Reading a Minibinder Interface One Change at a Time

The target is a winged helix-turn-helix transcriptional regulator from Verrucomicrobiae, or possibly one domain of it: MRSIKKSPIVVTSPPPKQKLSRPALEKVAGIFSAFADATRLSILQELRGGRLSVGELVANLGTSQANISKHLKLLHQAGLLTREREGLQVFYKVSEDSVYEMCQFACKRLNENAQASITEDYFI

The starting design is a 68-residue minibinder: SSEKRALLKFLKAFARFVQAQIRRAEARRAAGEIDEDTPVVAGFSLRELRALKRAIDDRIEELEEELS

Predicted starting complex, target first:
């Protein structure tokens, strides 16, 4: 394999399939696992109108602060939320609108088919 | 098929999500807060996010050809 420096590399006839390493697939699975929980999906729904504090999420969802904070940490670690501290409060918002598009895909798959359809071309 | 079109729609959304994470990481790198190998989201470094984006884009292109 040639070292790449300052020059574009033209890859002719590249491998037909992009294959992610096992560690990369585990990280991707971590992102998708962040969606796989009713409380976390409820948090995403509450945030559609804009950012909310931890206290507002606790009040809106009717569960403990410890439970909400656990789920917020998981969503934030997966990159689905951003966090901002203002004074004594921490606010969360969805990191990018495409997060909701990915959620909608999962919801449509559940309604149309109980099983995900996997082709011989792998995810990602 | 409808399955391939659904996958294509998902991959396009995922590509935008990953691109947003790349932009945030690039800003942090330019500010000197991280390097290319610092984990920044879900254990991905900036280098790894760029590789993931390329893999997603390649798959999108293949599906678009199959559906054309």
């Amino acid at each position: 394999m040639r070292s790449i420096k300052k020059s574009p590399i033209v890859v002719t006839s590249p491998p037909p399939k992009q294959k992610l390493s096992r560690p990369a697939l585990e990280k991707v699975a971590g992102i998708f696992s962040a969606f796989a929980d009713a409380t976390r999906l409820s948090i995403l729904q509450e945030l559609r109108g804009g950012r909310l504090s931890v206290g507002e999420l606790v009040a809106n969802l009717g569960t403990s602060q410890a439970n909400i904070s656990k789920h917020l940490k998981l969503l934030h670690q997966a990159g689905l939320l951003t966090r901002e501290r203002e004074g004594l409060q921490v606010f969360y918002k969805v990191s990018e609108d495409s997060v909701y598009e990915m959620c909608q895909f999962a919801c449509k798959r559940l309604n149309e088919n109980a099983q995900a359809s996997i082709t011989e071309d792998y995810f990602i | 098929s409808s399955e391939k079109r659904a996958l294509l729609k998902f991959l396009k959304a995922f590509a935008r999500f990953v691109q947003a994470q790349i932009r945030r990481a690039e800003a942090r790198r330019a500010a000197g807060e991280i390097d290319e190998d610092t984990p920044v989201v879900a254990g991905f470094s900036l280098r790894e996010l760029r590789a993931l984006k390329r893999a997603i884009d390649d798959r999108i292109e293949e599906l678009e050809e199959e559906l054309s």

The site includes a hydrophobic patch formed by the target's Val28, Ile31, Phe32, Leu80, Val99, Met102 and Phe105, along with charged residues such as Lys27 and Glu101. The binder's first helix lies against this patch, a loop meets the target's Ile31 and Gln77, and the second helix reaches toward its Gln18 and Leu20.

All structures and binding outcomes here are predictions, with no experimental measurement behind them. Each mutant carries one change in the binder and is compared with the reference, the best design so far, which is initially the starting design.

1. Q: Is weaker binding predicted after changing alanine 42 to arginine, in the loop? A: Yes, much weaker binding is predicted. Ala42 rests on the target's Ile31 and makes a backbone-to-backbone hydrogen bond with its Gln77. The mutant cannot be placed reliably, which suggests that so close an approach leaves little room for a long, charged side chain.

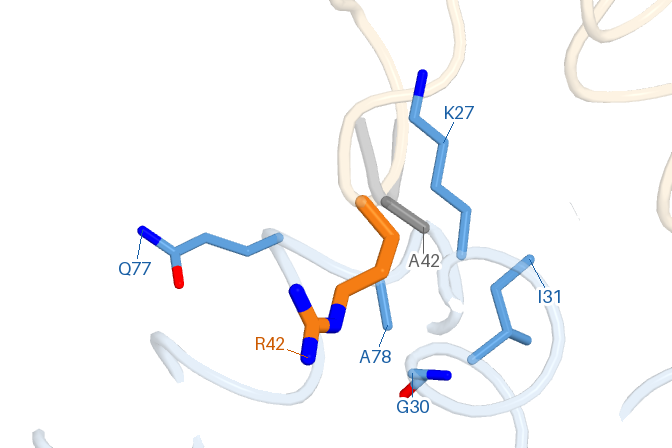
Alanine 42 to arginine, with the old side chain in gray, the new one in orange, and target residues including Ile31 and Gln77 in blue. The close-ups each come from a single predicted structure, whose polar contacts are dashed; the text counts only contacts that most of the models share.

2. Q: Is glutamine 21 to methionine, in the first helix, good or bad for predicted binding? A: Bad. Gln21 hydrogen-bonds to the backbone of the target's Gly79. Methionine has no amide to do this and finds no lasting partner. Small packing gains elsewhere apparently fail to compensate.

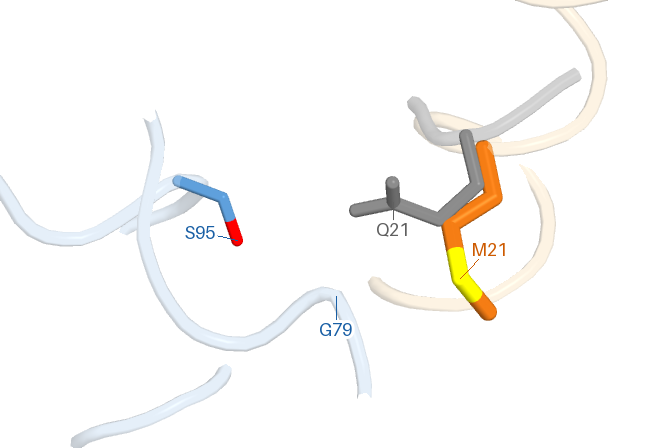
Glutamine 21 to methionine, with target Gly79 and Ser95.

3. Q: Where does the prediction put phenylalanine 17 to tryptophan, in the first helix: stronger binder, weaker binder or no change? A: It is predicted to be a weaker binder. Phe17 nestles among the target's Ile31, Gly79, Leu80, Val99 and Met102, and its backbone hydrogen-bonds to Ser98. With tryptophan the binding arrangement becomes uncertain, perhaps because the larger ring fits poorly.

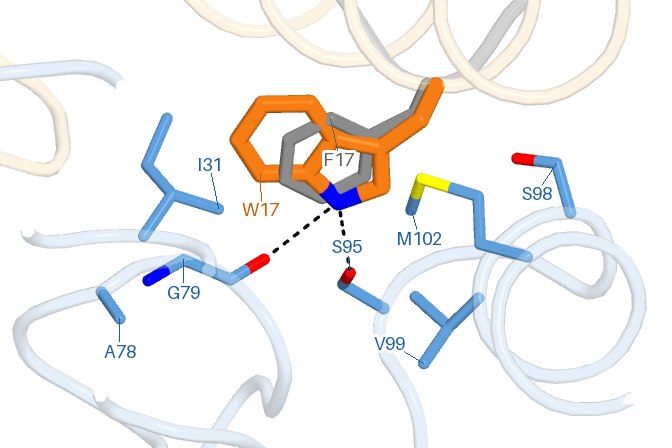
Phenylalanine 17 to tryptophan, with target Ile31, Gly79, Val99 and Met102.

4. Q: Is alanine 42 to aspartate expected to gain or lose affinity? A: It is predicted to lose affinity. As with arginine, no dependable complex emerges. Either charge is unfavorable, so the likelier problem is putting a larger, polar group where a methyl meets the target's Ile31.

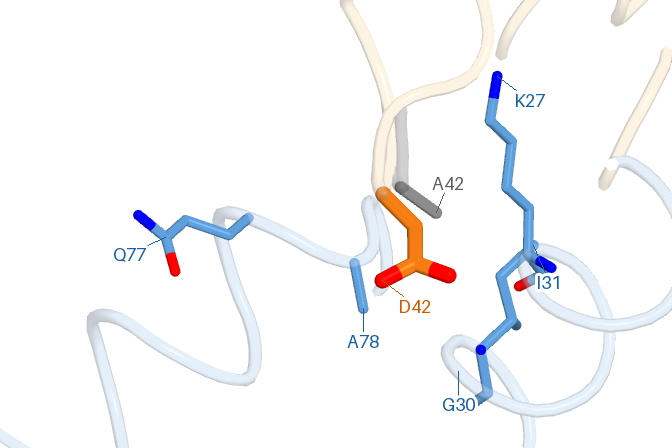
Alanine 42 to aspartate, with target Ile31 and Gln77.

5. Q: After changing alanine 55 to histidine, in the second helix, does predicted binding go down? A: No, it goes up. Ala55 only grazes the target's Gln18 and Leu20. Histidine lies against Gln18, Lys19 and Leu20 and hydrogen-bonds to the Gln18 backbone. A ring with polar nitrogens seems well suited to a loop offering both packing surface and free backbone groups. This mutant becomes the reference.

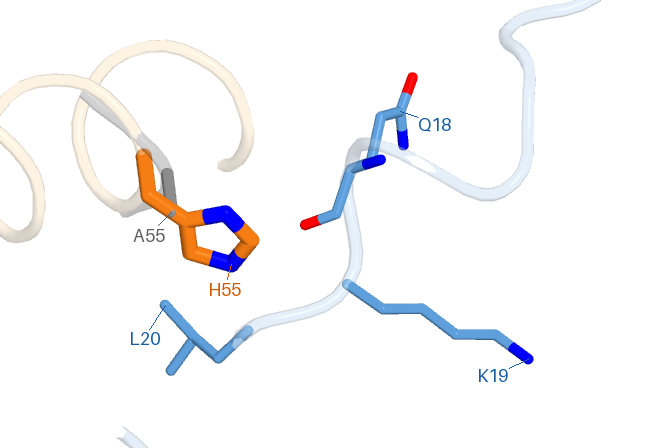
Alanine 55 to histidine, with target Gln18, Lys19 and Leu20.

6. Q: Is phenylalanine 10 to tyrosine, in the first helix, expected to bind less well than the reference? A: No, comparable binding is expected. Phe10 touches the target's Phe32, Met102 and Phe105. Tyrosine keeps the aromatic partners and gives up Met102, at no evident cost. The reference stays as it is.

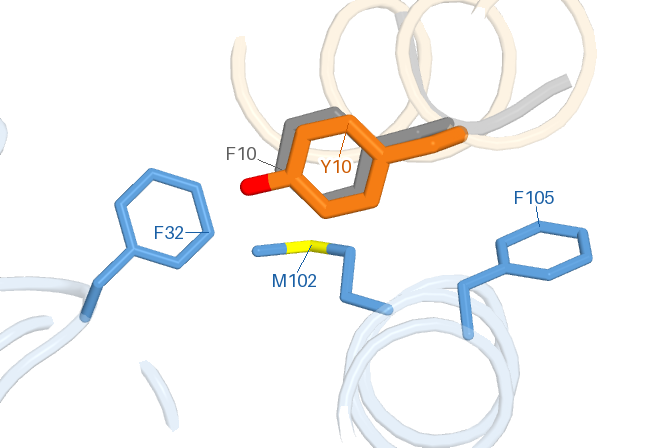
Phenylalanine 10 to tyrosine, with target Phe32, Met102 and Phe105.

7. Q: Good or bad for predicted binding: arginine 24 to lysine, in the first helix? A: Very bad. Arg24 lies against the target's Thr82 and Ser95, whereas lysine hydrogen-bonds to Thr82 and loses Ser95. The charge is unchanged, so arginine's reach and broad, flat tip probably matter.

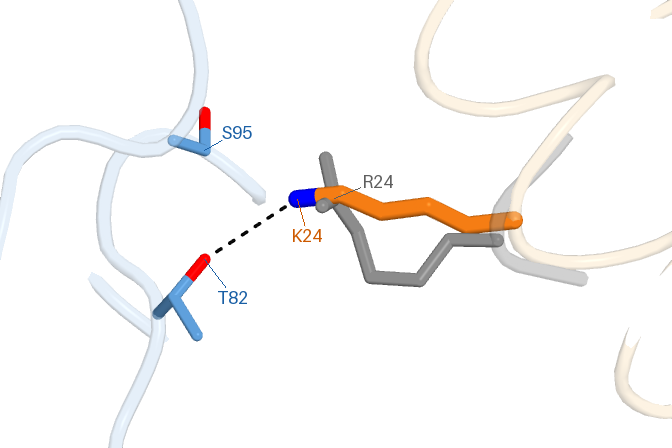
Arginine 24 to lysine, with target Thr82 and Ser95.

8. Q: Is alanine 20 to arginine, in the first helix, modelled as a stronger binder, a weaker one or unchanged? A: A much weaker binder in the prediction. Both residues touch the target's Glu96, but arginine forms no salt bridge with it. The binder's Glu62 also gains contact with the target's Lys17. These contacts do not explain the drop, though crowding is possible.

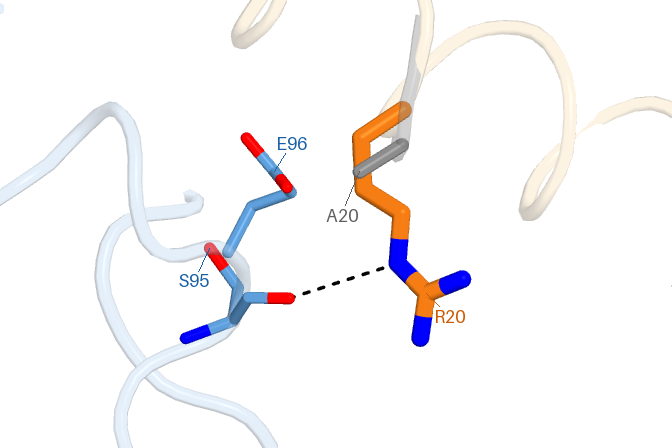
Alanine 20 to arginine, with target Ser95 and Glu96.

9. Q: Would alanine 13 to asparagine, in the first helix, be expected to gain or lose affinity? A: A loss is predicted. Asparagine keeps alanine's backbone hydrogen bond to the target's Ser98 and its contact with Glu101. However, the binder's Arg16 now touches Ser98 and loses its salt bridge to Glu101. The larger side chain may be disturbing this neighbor.

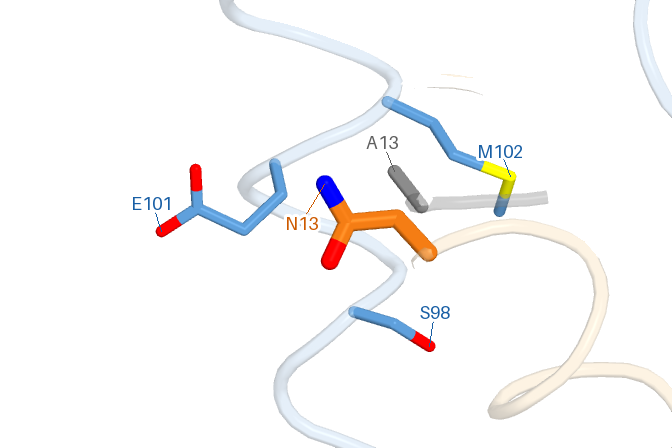
Alanine 13 to asparagine, with target Ser98, Glu101 and Met102.

10. Q: Does predicted binding fall with phenylalanine 17 to valine? A: Yes, sharply. The mutant has no trustworthy placement on the target. Valine is hydrophobic, but probably too short to span the pocket between the target's Ile31, Leu80 and Met102. Its branched shape also suits helices less well.

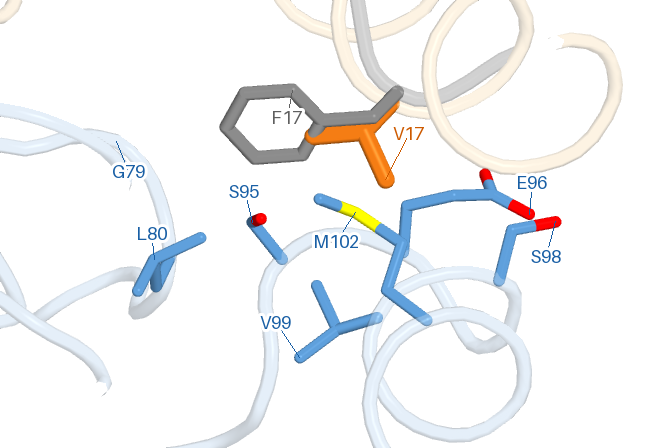
Phenylalanine 17 to valine, with target Leu80, Val99 and Met102.

11. Q: Would one anticipate poorer predicted binding from leucine 52 to serine, in the second helix? A: Yes, far poorer binding is predicted. Leu52 covers the target's Leu20 and Val28, and with serine the model cannot settle on a complex. A small polar side chain presumably leaves these greasy residues without a partner.

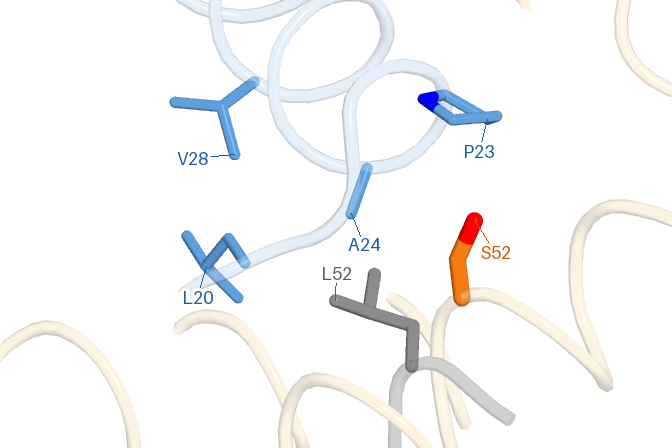
Leucine 52 to serine, with target Leu20 and Val28.

12. Q: Is glutamate 48 to tryptophan, in the second helix, good or bad for computed binding? A: Very bad. Glu48 forms a salt bridge with the target's Lys27, and the mutant's position on the target is unresolved. Tryptophan removes the charge and adds bulk, and either could be responsible.

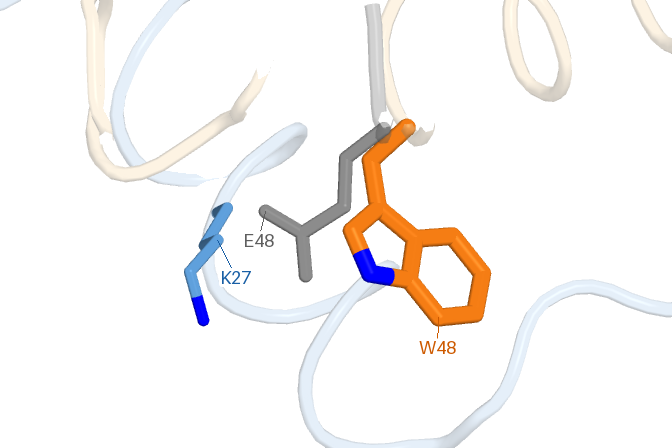
Glutamate 48 to tryptophan, with target Lys27.

13. Q: How should phenylalanine 17 to leucine be sorted: stronger, weaker or no change? A: As a weaker predicted binder. Leucine retains the target's Val99 and the backbone bond to Ser98, but loses Ile31, Gly79, Leu80 and Met102. A new salt bridge from the binder's Glu62 to the target's Lys17 does not appear to offset the underfilled pocket.

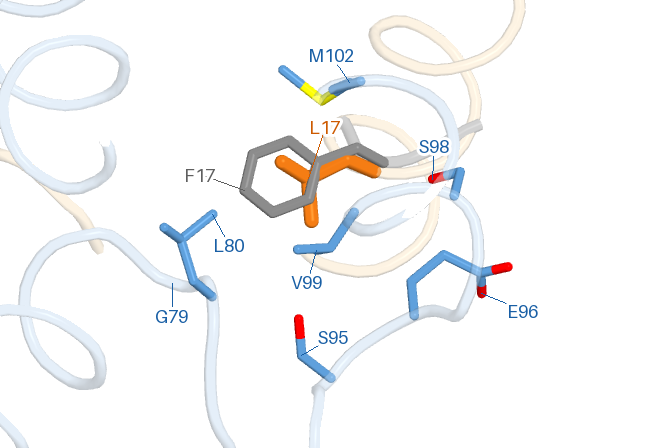
Phenylalanine 17 to leucine, with target Leu80, Ser98, Val99 and Met102.

14. Q: With His55 now present, is phenylalanine 17 to tryptophan expected to gain or lose affinity? A: It is predicted to lose a great deal. Tryptophan keeps most of the pocket contacts and hydrogen-bonds to the target's Gly79 backbone, but loses Val99. Meanwhile the binder's Gln21 loses its own bond to Gly79, and Arg24 leaves the target's Thr82. The larger ring seems to fit at its neighbors' expense.

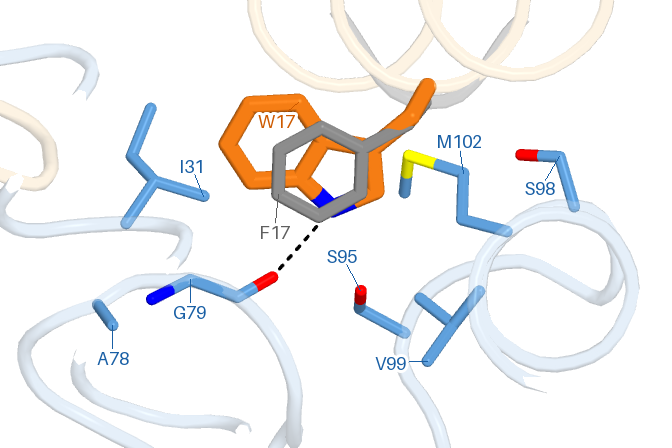
Phenylalanine 17 to tryptophan in the His55 design, with target Ile31, Gly79, Val99 and Met102.

15. Q: Does predicted binding go down when alanine 42 to aspartate is made in this reference? A: Yes, steeply. Aspartate preserves the contacts with the target's Ile31 and Gln77, touches Gly30 and hydrogen-bonds to the Ile31 backbone. Added contacts alone cannot explain a loss. Stripping water from a charged group in a tight spot may cost more than they return.

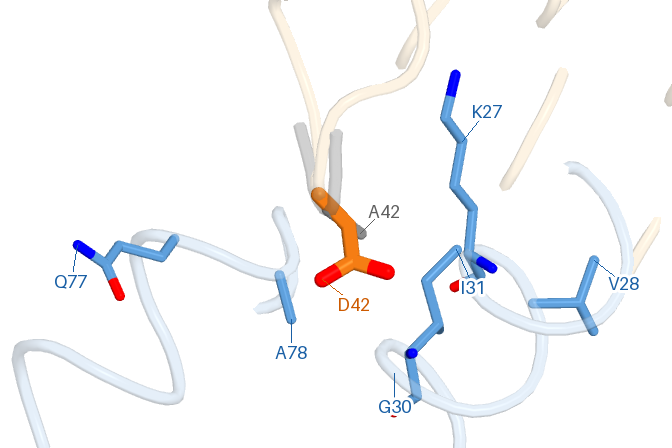
Alanine 42 to aspartate in the His55 design, with target Gly30, Ile31 and Gln77.

16. Q: Should histidine 55 to leucine be expected to bind less well? A: Yes, much weaker binding is predicted. Leucine touches only the target's Leu20, giving up Lys19 and Gln18, backbone hydrogen bond included. The binder's Phe14 also loses the target's Val28. Like alanine, leucine lacks a polar ring, which suggests that hydrophobic bulk alone is insufficient here.

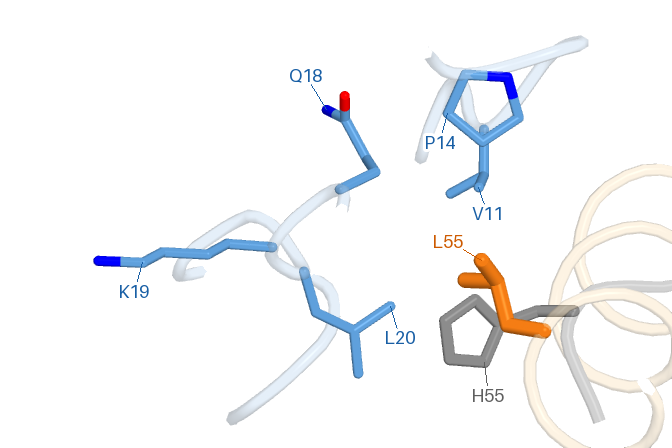
Histidine 55 to leucine, with target Gln18, Lys19 and Leu20.

17. Q: Good or bad for predicted binding: phenylalanine 10 to lysine? A: Good. Lysine keeps the target's Phe105, lets go of Phe32 and Met102, and forms no salt bridge. The contacts do not account for the gain. Since tyrosine is tolerated too, this position may sit at the rim of the patch, where a polar tip can reach water. This mutant becomes the reference.

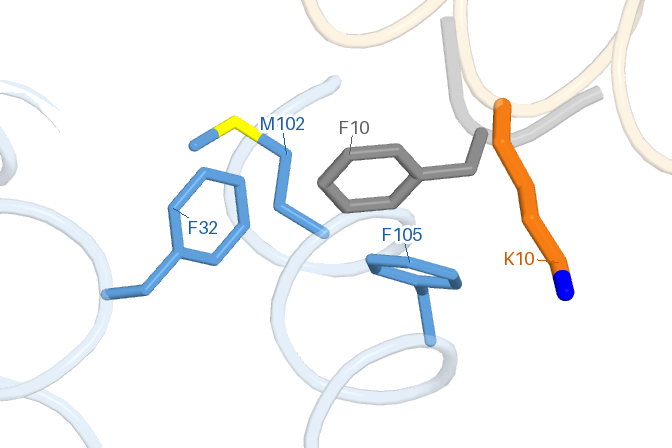
Phenylalanine 10 to lysine, with target Phe32, Met102 and Phe105.

18. Q: Is phenylalanine 14 to tyrosine, in the first helix, modelled as a stronger, weaker or unchanged binder? A: Weaker, according to the prediction. Phe14 sits against the target's Val28, Phe32 and Met102, and tyrosine loses Val28. Its hydroxyl gains no hydrogen bond to the target and is probably unwelcome in such nonpolar surroundings.

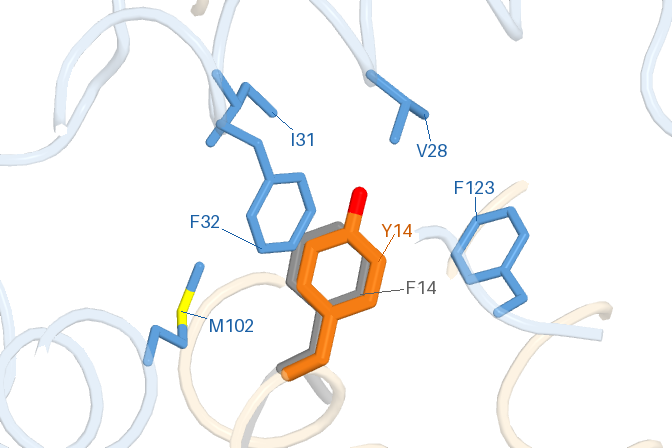
Phenylalanine 14 to tyrosine, with target Val28, Phe32 and Met102.

The best design is mutant 17, which carries alanine 55 to histidine and phenylalanine 10 to lysine. It has a confidently modelled interface and is predicted to bind far better than the starting design: SSEKRALLKKLKAFARFVQAQIRRAEARRAAGEIDEDTPVVAGFSLRELRALKRHIDDRIEELEEELS

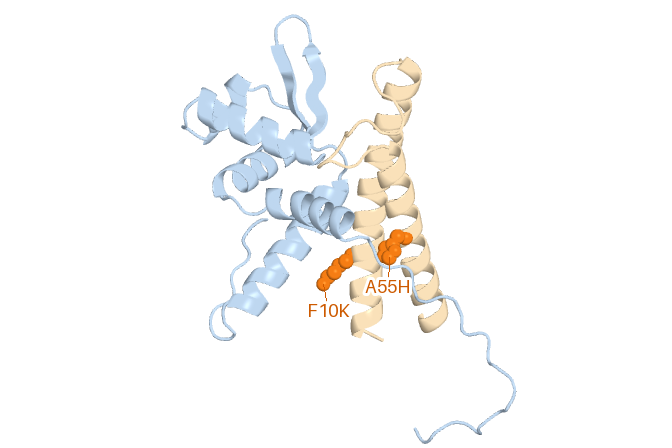
The final complex, with the target in pale blue, the binder in pale orange, and the changed side chains Lys10 and His55 as orange spheres.

What does this target want from a binder? The predictions favor a closely fitted hydrophobic core. The binder's Phe17 fills the pocket around the target's Ile31, Leu80, Val99 and Met102, while Phe14 and Leu52 converge on the target's Val28. The binder's Phe44 also lies there, although it is untested. Position 10 need not be aromatic, and lysine does best of the residues tried.

Around that core, the predictions favor specific polar pairings of binder with target: Gln21 with the Gly79 backbone, Arg24 with Thr82 and Ser95, Glu48 with Lys27, His55 with the Gln18 backbone, and probably Arg16 with Glu101. Alanine is preferred at binder positions 13, 20 and 42. The changes to avoid are enlarging those alanines, resizing Phe17, adding polarity at 14 or 52, and trading the polar partners for hydrophobic ones, or even Arg24 for lysine.